Biochemist: The target is a bacterial type II toxin-antitoxin system MqsA family antitoxin: MKCAICHNGYTKAGKTSIILERGQATVIIKHIPANICENCGEEYVSSEVNLEILQRAENAFSRGIMLELLDFAA

The starting antibody Fv, numbered sequentially along its heavy (HC) and light (LC) chains, is: VH: QITLKESGPTLVKPTQTLTLTCTFSGFSLTSLTEELSWIRQPPGKALEWLASIDVINGLTYNPSLKSRLTVTKDTSKNQVVLTMTNMDPVDTATYYCARDDLRGFDYWGQGTLVTVSS VL: DIQMTQSPSSLSTSVGDRVTITCRASQDIQIYVAWYQQKPGKAPKLLIYDADSLESGVASRFSGSGSGTDFTFTISSLQPEDVATYFCQQDKILNITFGQGTKLEIK

Folding the sequences together gives this model.
């Protein structure tokens, strides 16, 4: 896919990580599938993956743990 | 020039706790995609991943060993410390620290052989 | 857990020969396999990541291919310095696992 931001590169399948915070709680989600521009590094995540991120983050925040690390690909 | 070096005891008795230190330079764990990992290799056997730590103390542990492992880091010293409890002769292995940037382990220490025997 | 099964476990061949080593994952890992070379007494050296991407500074005779569960590592023309053990590794999930290794020797 041609990059929509830099218009100079193509995206390649890869992985990304995200940190989500709510109050004093932190959730780290790793190994999120993304397409990453080889030229500028812009990350593209599908709507399905974004929905799953939000669901997992909400579940993690509801557990009330100060720091939780999740493996998206597991 | 990224370098890593493992240090600690080379001989440990059964039931004792192993503490190993990885001292690194040339990177400083400033990106969430960077991880420093502990990996061991029993003589003549496959590599076994033990644990990883990231810039904000995100920790992952090999689930089969999780109850025995603790990893901490001191970024002011560029050090990561592995603690492994209740050592047994089957834990005899070369212990490596290695850097991962989501492209596999591109930099490794030289390794340190830890022998567990009475 | 994702198991990585390598084949063959050992291989003896001649300088200049094409070498093929395979690795099978117990479940779909897309492209997230890496290949390492390890010489006796040394740490592993990363050769290939993301199934087919050559690590910087690695000789072009090394290559990788595959997706899903079946992966292939190839040396196009074996050189004497390529005598080593070769390992695959899955990087799909955070619980990282390695293949058991393939010991490569020259006849």
């Amino acid at each position: 896919m041609k990059c929509a931001i830099c218009h100079n590169g193509y995206t390649k399948a890869g992985k990304t990580s995200i940190i989500l915070e709510r109050g004093q709680a932190t959730v780290i989600i790793k190994h999120i599938p993304a397409n990453i521009c080889e030229n500028c590094g812009e990350e593209y995540v599908s709507s399905e993956v974004n929905l799953e991120i939000l669901q997992r983050a909400e579940n993690a925040f509801s557990r009330g743990i100060m720091l939780e690390l999740l493996d998206f690909a597991a | 020039q990224i370098t890593l070096k493992e240090s600690g005891p080379t001989l440990v008795k059964p039931t004792q706790t192993l503490t190993l230190t990885c001292t690194f330079s040339g990177f400083s764990l400033t990106s969430l995609t960077e991880e420093l990992s502990w990996i061991r290799q029993p003589p003549g056997k496959a590599l076994e991943w033990l644990a990883s730590i990231d810039v904000i103390n995100g920790l992952t542990y090999n689930p089969s060993l999780k109850s025995r492992l603790t990893v901490t880091k001191d970024t002011s010293k560029n050090q990561v410390v592995l603690t492994m409890t209740n050592m047994d002769p089957v834990d005899t292995a070369t212990y490596y620290c290695a850097r991962d940037d989501l492209r596999g382990f591109d930099y490794w220490g030289q390794g340190t052989l830890v022998t567990v025997s009475s | 857990d994702i198991q990585m099964t390598q084949s063959p476990s050992s291989l003896s061949t001649s300088v200049g020969d094409r070498v093929t080593i395979t690795c099978r994952a117990s479940q779909d890992i897309q492209i997230y396999v890496a290949w390492y070379q390890q010489k006796p007494g040394k740490a592993p050296k990363l050769l290939i990541y993301d199934a087919d991407s050559l690590e910087s500074g690695v000789a072009s005779r090394f290559s990788g291919s595959g997706s899903g569960t079946d992966f292939t590592f190839t040396i196009s023309s074996l050189q004497p310095e390529d005598v080593a053990t070769y390992f695959c590794q899955q990087d799909k999930i955070l619980n990282i696992t390695f293949g058991q290794g393939t010991k490569l020797e020259i006849k």

Structural biologist: Every structure and binding outcome here is predicted rather than measured.

Biochemist: What does LC D91->Q, in CDR-L3, do?

Structural biologist: It scores below the starting design, which remains our template. The aspartate forms a salt bridge and a backbone hydrogen bond with target K15. Glutamine is polar but neutral, so losing the charge pair is the likely cost, though its own position is uncertain.

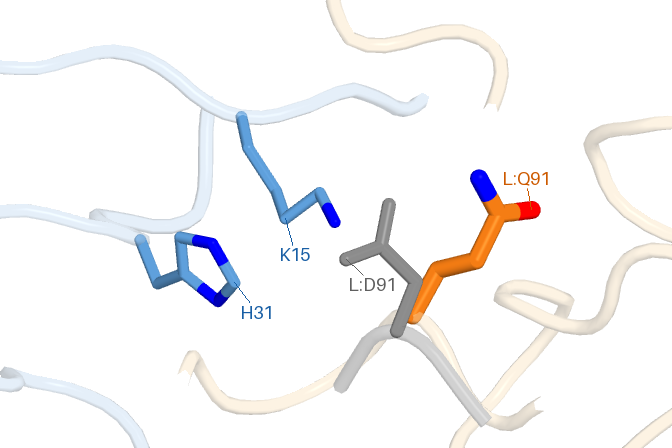
LC D91->Q overlaid on the template near target K15 and H31, with the old side chain gray, the new one orange and target residues blue. The close-ups each come from a single predicted structure, whose polar contacts are dashed; a bond that most other predictions lack is treated as absent in the text.

Biochemist: And LC Y32->R, in CDR-L1?

Structural biologist: That design ranks far worse. The tyrosine lies against target G14 and K15 and hydrogen-bonds to the G14 backbone. Arginine cannot be placed reliably, but it plausibly suffers from lacking a ring and bringing positive charge near a lysine.

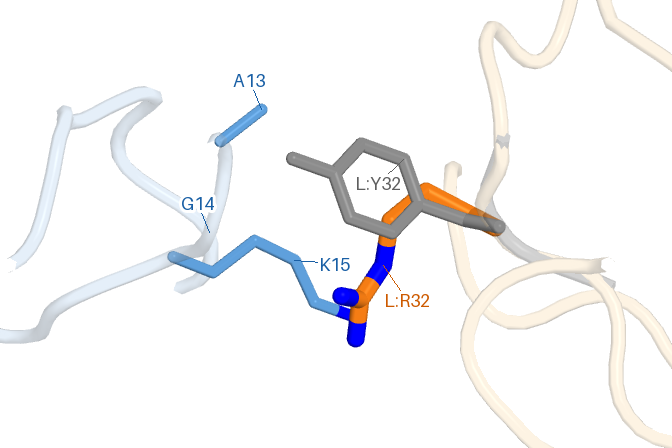
LC Y32->R overlaid on the template, with target A13, G14 and K15.

Biochemist: How about LC D91->Y?

Structural biologist: It is predicted to bind far more weakly. As with glutamine, the salt bridge to target K15 becomes impossible. The ring's bulk may add to the penalty, but the modelled geometry is too uncertain to show that.

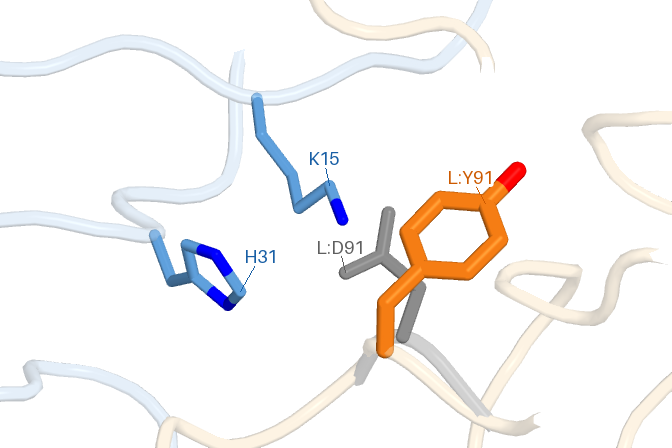
LC D91->Y overlaid on the template, with target K15 and H31.

Biochemist: What happens with HC G58->V, in CDR-H2?

Structural biologist: The modelled interaction gets much weaker. The glycine only grazes target I28 and L69, and valine has no dependable placement, so contacts don't explain this. Perhaps the loop needs glycine's small size or unusual backbone angles.

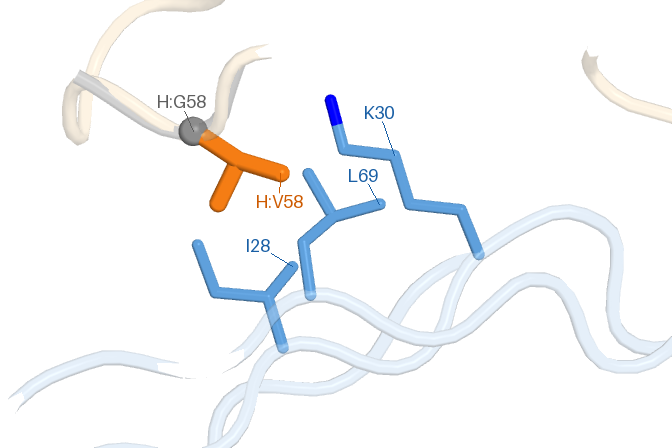
HC G58->V overlaid on the template, with target I28, K30 and L69.

Biochemist: And HC T60->W, in the same loop?

Structural biologist: It ranks worse than the template. Threonine rests against target L69. Tryptophan could suit a leucine chemically, but may be too large for this spot; where it would sit is unclear.

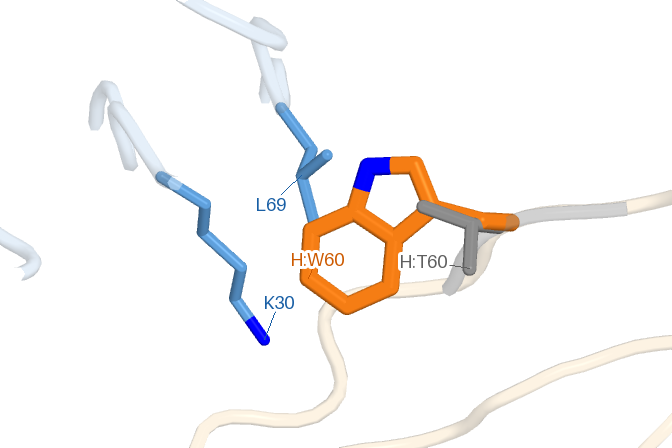
HC T60->W overlaid on the template, with target K30 and L69.

Biochemist: How does LC I93->P fare in CDR-L3?

Structural biologist: It scores far below the template. Isoleucine contacts target A73, while its neighbours LC D91, K92 and L94 all make backbone hydrogen bonds with the target. Proline's placement is unresolved, but its ring restricts the backbone and could distort that whole stretch.

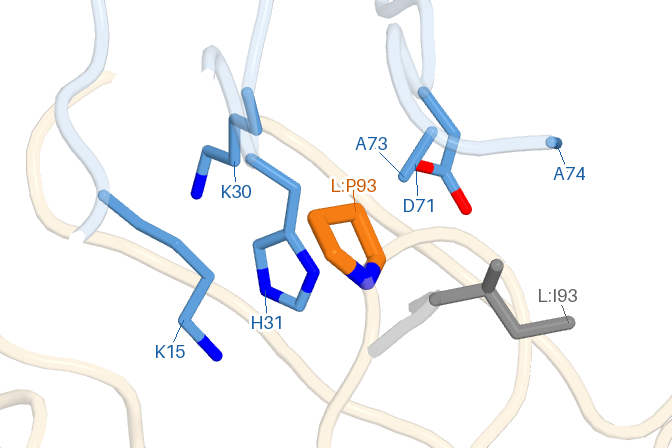
LC I93->P overlaid on the template, with target K15, K30, H31, D71, A73 and A74.

Biochemist: What about HC T33->R, in CDR-H1?

Structural biologist: This design is predicted to bind more tightly and becomes the template. Threonine has no consistent contact with the target, whereas the long, positive arginine forms a salt bridge with target E43 and a hydrogen bond to the target K15 backbone. Contacts also appear elsewhere: HC L102 meets target T16, LC D52 forms a salt bridge with target K12, and LC I93 reaches target A74. The new anchor may help seat both chains.

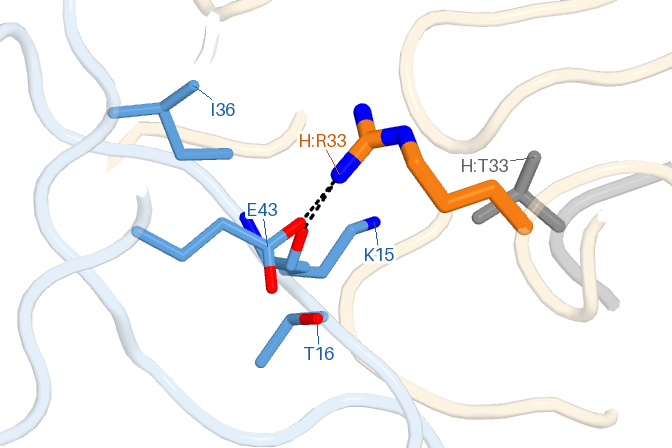
HC T33->R, with target K15, T16, I36 and E43.

Biochemist: What comes of combining HC R33->Y / HC L102->F / LC Y32->R?

Structural biologist: The combination ranks far worse. It removes the arginine that pairs with target E43, enlarges the CDR-H3 residue lying against target T16, and takes the ring away from target G14 and K15. None of the replacements is reliably positioned. LC Y32->R is already very costly alone, so the share of each HC mutation is unknown.

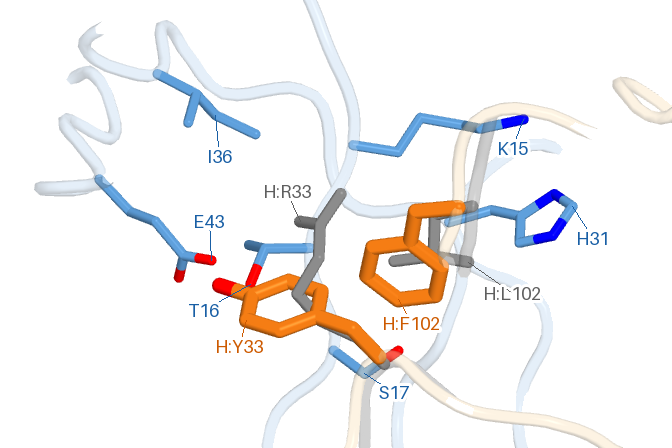
HC R33->Y / HC L102->F overlaid on the template, with target K15, T16, S17, H31, I36 and E43.

Biochemist: And LC Y32->T by itself?

Structural biologist: Predicted binding is much weaker. Threonine keeps a hydroxyl, but is probably too short to cover target G14 and K15 as tyrosine does. Its own contacts remain uncertain.

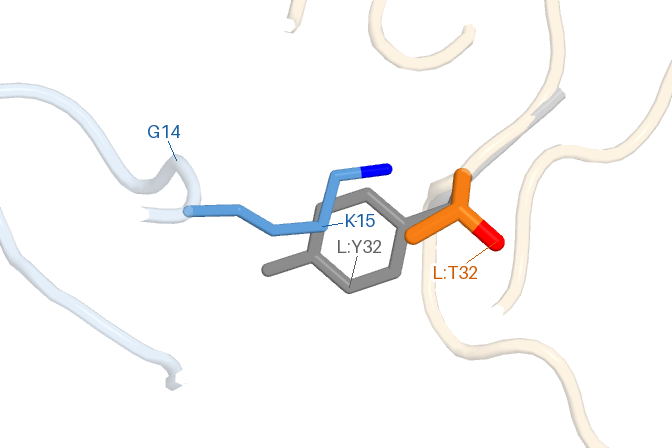
LC Y32->T overlaid on the template, with target G14 and K15.

Biochemist: What does LC L94->Q do in CDR-L3?

Structural biologist: It scores far below the template. Leucine nestles against target K30, H31 and D71. Glutamine keeps the backbone hydrogen bond to D71, still touches H31 and even adds a hydrogen bond to it, but loses the packing against K30 and D71. Apparently that polar contact cannot replace a snug nonpolar fit.

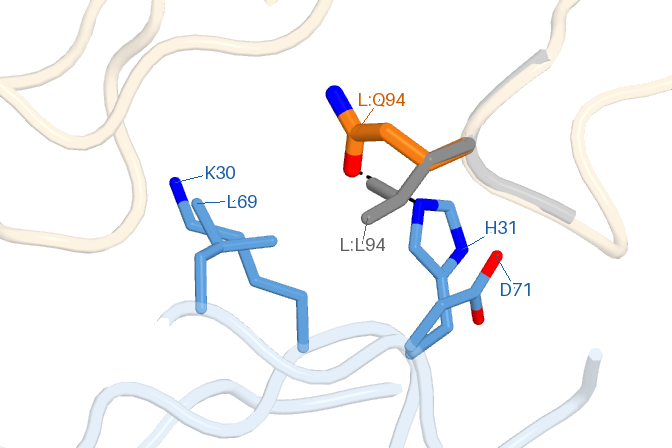
LC L94->Q, with target K30, H31, L69 and D71.

Biochemist: How about HC L32->I, in CDR-H1?

Structural biologist: It ranks better and is carried forward as the template. Leucine contacts target strand residues S17, I18, I19 and I28. Isoleucine keeps all but I18, and LC I93 loses its contact with target A74, so the contacts don't account for the gain. Branching nearer the backbone might suit the loop's shape.

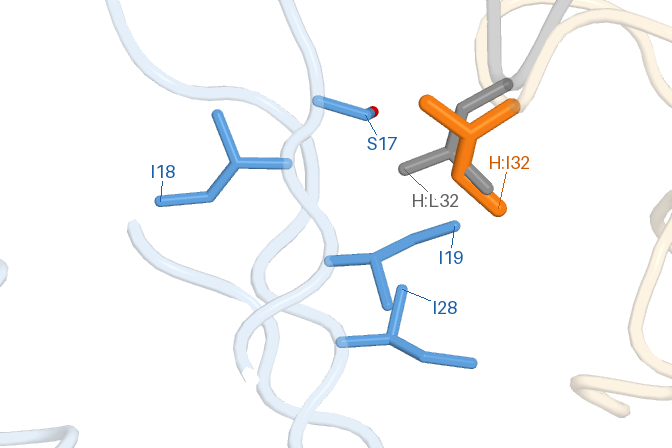
HC L32->I, with target S17, I18, I19 and I28.

Biochemist: What happens with LC Y32->S?

Structural biologist: The modelled interaction weakens sharply. Serine's position is uncertain, but like threonine it offers a hydroxyl without tyrosine's reach or broad face against target G14 and K15. A hydroxyl alone seems insufficient.

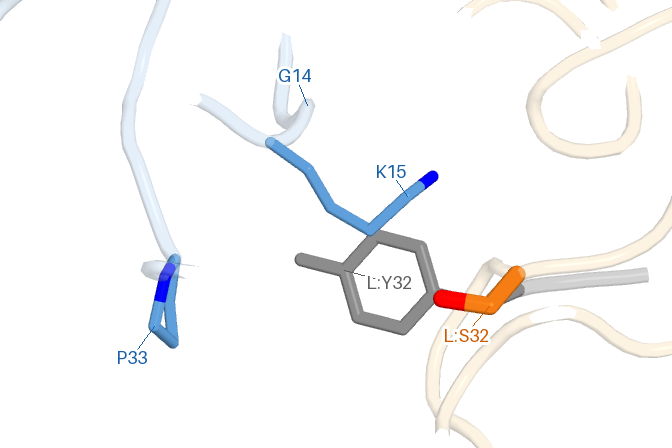
LC Y32->S, with target G14, K15 and P33.

Biochemist: And HC I56->W / LC D91->K / LC L94->R?

Structural biologist: That design ranks far worse. In the template, HC I56 in CDR-H2 sits against target I19 and I28, LC D91 pairs with target K15, and LC L94 lies along target K30, H31 and D71. The mutations add bulk at the first site and positive charge near lysines at the others. Any could hurt, but they arrive together and none can be placed with confidence.

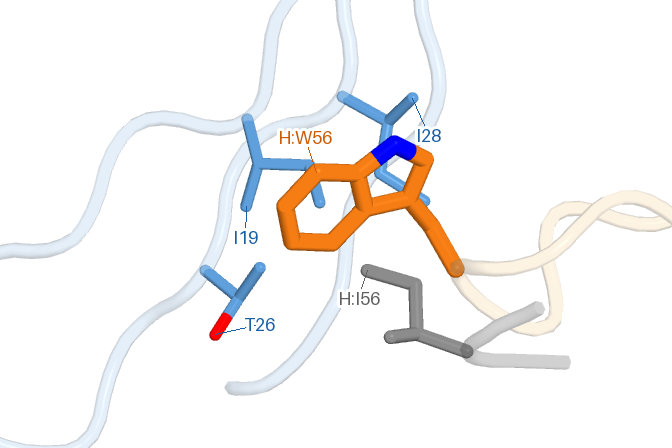
HC I56->W overlaid on the template, with target I19, T26 and I28.

Biochemist: How does LC Y32->I fare?

Structural biologist: It is predicted to bind far more weakly. Isoleucine is hydrophobic, but has neither the flat ring that covers target G14 and K15 nor a hydroxyl for the G14 backbone. Its placement is unsettled, though the result suggests that hydrophobicity alone is not enough.

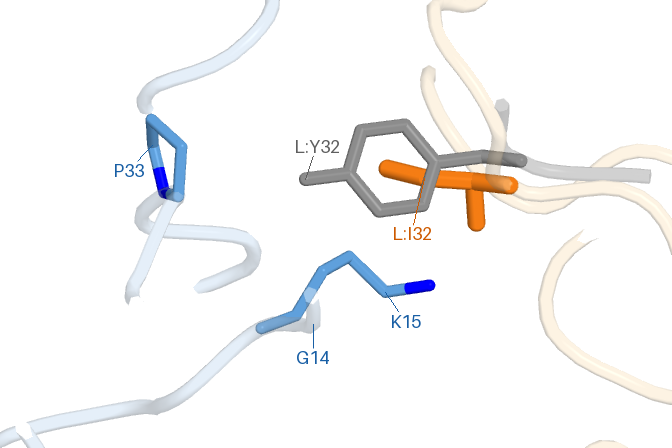
LC Y32->I overlaid on the template, with target G14, K15 and P33.

Biochemist: What about LC Y32->F / LC K92->Y / LC I96->Q?

Structural biologist: The modelled interaction gets stronger, and all three mutations enter the template. LC F32 loses the hydrogen bond to target G14 but still covers G14 and K15. Given the other substitutions there, the aromatic ring looks like the important feature. In CDR-L3, LC Y92 keeps the lysine's backbone hydrogen bond to target H31 and its contact with target A73, while LC position 96 has no consistent target contact before or after. The contacts offer no clear cause for the gain, and no single mutation can take the credit.

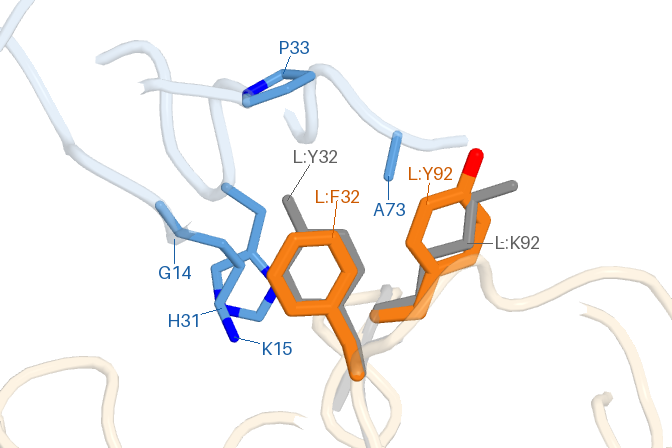
LC Y32->F / LC K92->Y, with target G14, K15, H31, P33 and A73.

Biochemist: What comes of HC I32->L / HC T60->A / LC I93->F?

Structural biologist: It scores below the template. HC L32 regains target I18, and LC F93 keeps target A73 while adding contact with A74 and a backbone hydrogen bond to target H31. However, HC A60 only brushes target L69, where threonine sits firmly. That loss or the return to the less favored leucine may outweigh the additions, though the effects cannot be separated.

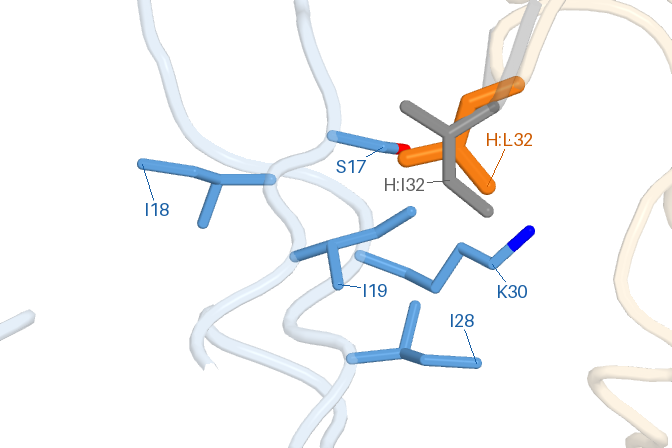
HC I32->L, with target S17, I18, I19, I28 and K30.

Biochemist: And HC I32->L / HC L102->N / LC I93->T?

Structural biologist: This one ranks far worse. HC L32 again picks up target I18. But where HC L102 presses against target K15 and T16, asparagine only skims K15, S17 and H31. LC T93 likewise trades isoleucine's contact with target A73 for glancing ones, and HC R33 loses its hydrogen bond to the target K15 backbone. The two polar replacements plausibly loosen the interface, though neither is examined alone.

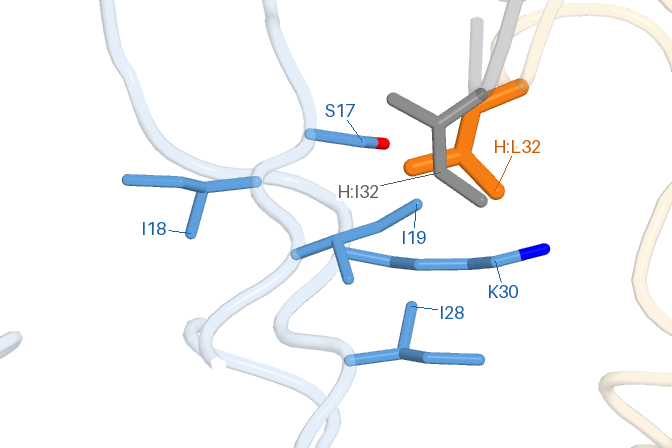
HC I32->L, shown beside target S17, I18, I19, I28 and K30.

Biochemist: Which design is best overall?

Structural biologist: The one carrying HC L32->I / HC T33->R / LC Y32->F / LC K92->Y / LC I96->Q. It ranks far better than the start, and its interface is predicted with confidence. Its sequence is: VH: QITLKESGPTLVKPTQTLTLTCTFSGFSLTSIREELSWIRQPPGKALEWLASIDVINGLTYNPSLKSRLTVTKDTSKNQVVLTMTNMDPVDTATYYCARDDLRGFDYWGQGTLVTVSS VL: DIQMTQSPSSLSTSVGDRVTITCRASQDIQIFVAWYQQKPGKAPKLLIYDADSLESGVASRFSGSGSGTDFTFTISSLQPEDVATYFCQQDYILNQTFGQGTKLEIK

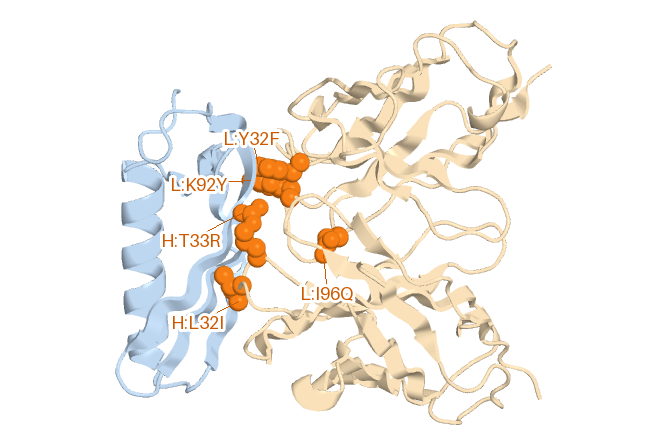
The whole final complex, with the target pale blue, the binder pale orange and side chains that differ from the start as orange spheres.

Biochemist: So what does this target want from a binder?

Structural biologist: The predictions favor complementary charges along its strands: aspartate at LC 91 for target K15, and arginine at HC 33 for target E43. HC E35 and D54 also pair with target K30, and LC D52 and S53 engage target K12, although no mutation probes those four.

They also favor well-shaped nonpolar contacts. That means an aromatic ring at LC 32 over target G14 and K15, leucine at LC 94 against target K30, H31 and D71, and isoleucine at HC 32 on target I19 and I28. HC I56 shares that patch and HC L102 covers target K15 and T16, though both are changed only in combinations. A modest threonine suits HC 60 beside target L69, and the CDR-L3 backbone supplies hydrogen bonds to target K15, H31 and D71.

The predictions argue against losing the acid at LC 91 or the ring at LC 32, and against glutamine at LC 94, proline at LC 93, valine in place of HC G58 and tryptophan at HC 60. Positive charge facing the target's lysines also looks unfavorable, unless it has an acidic partner as HC R33 does.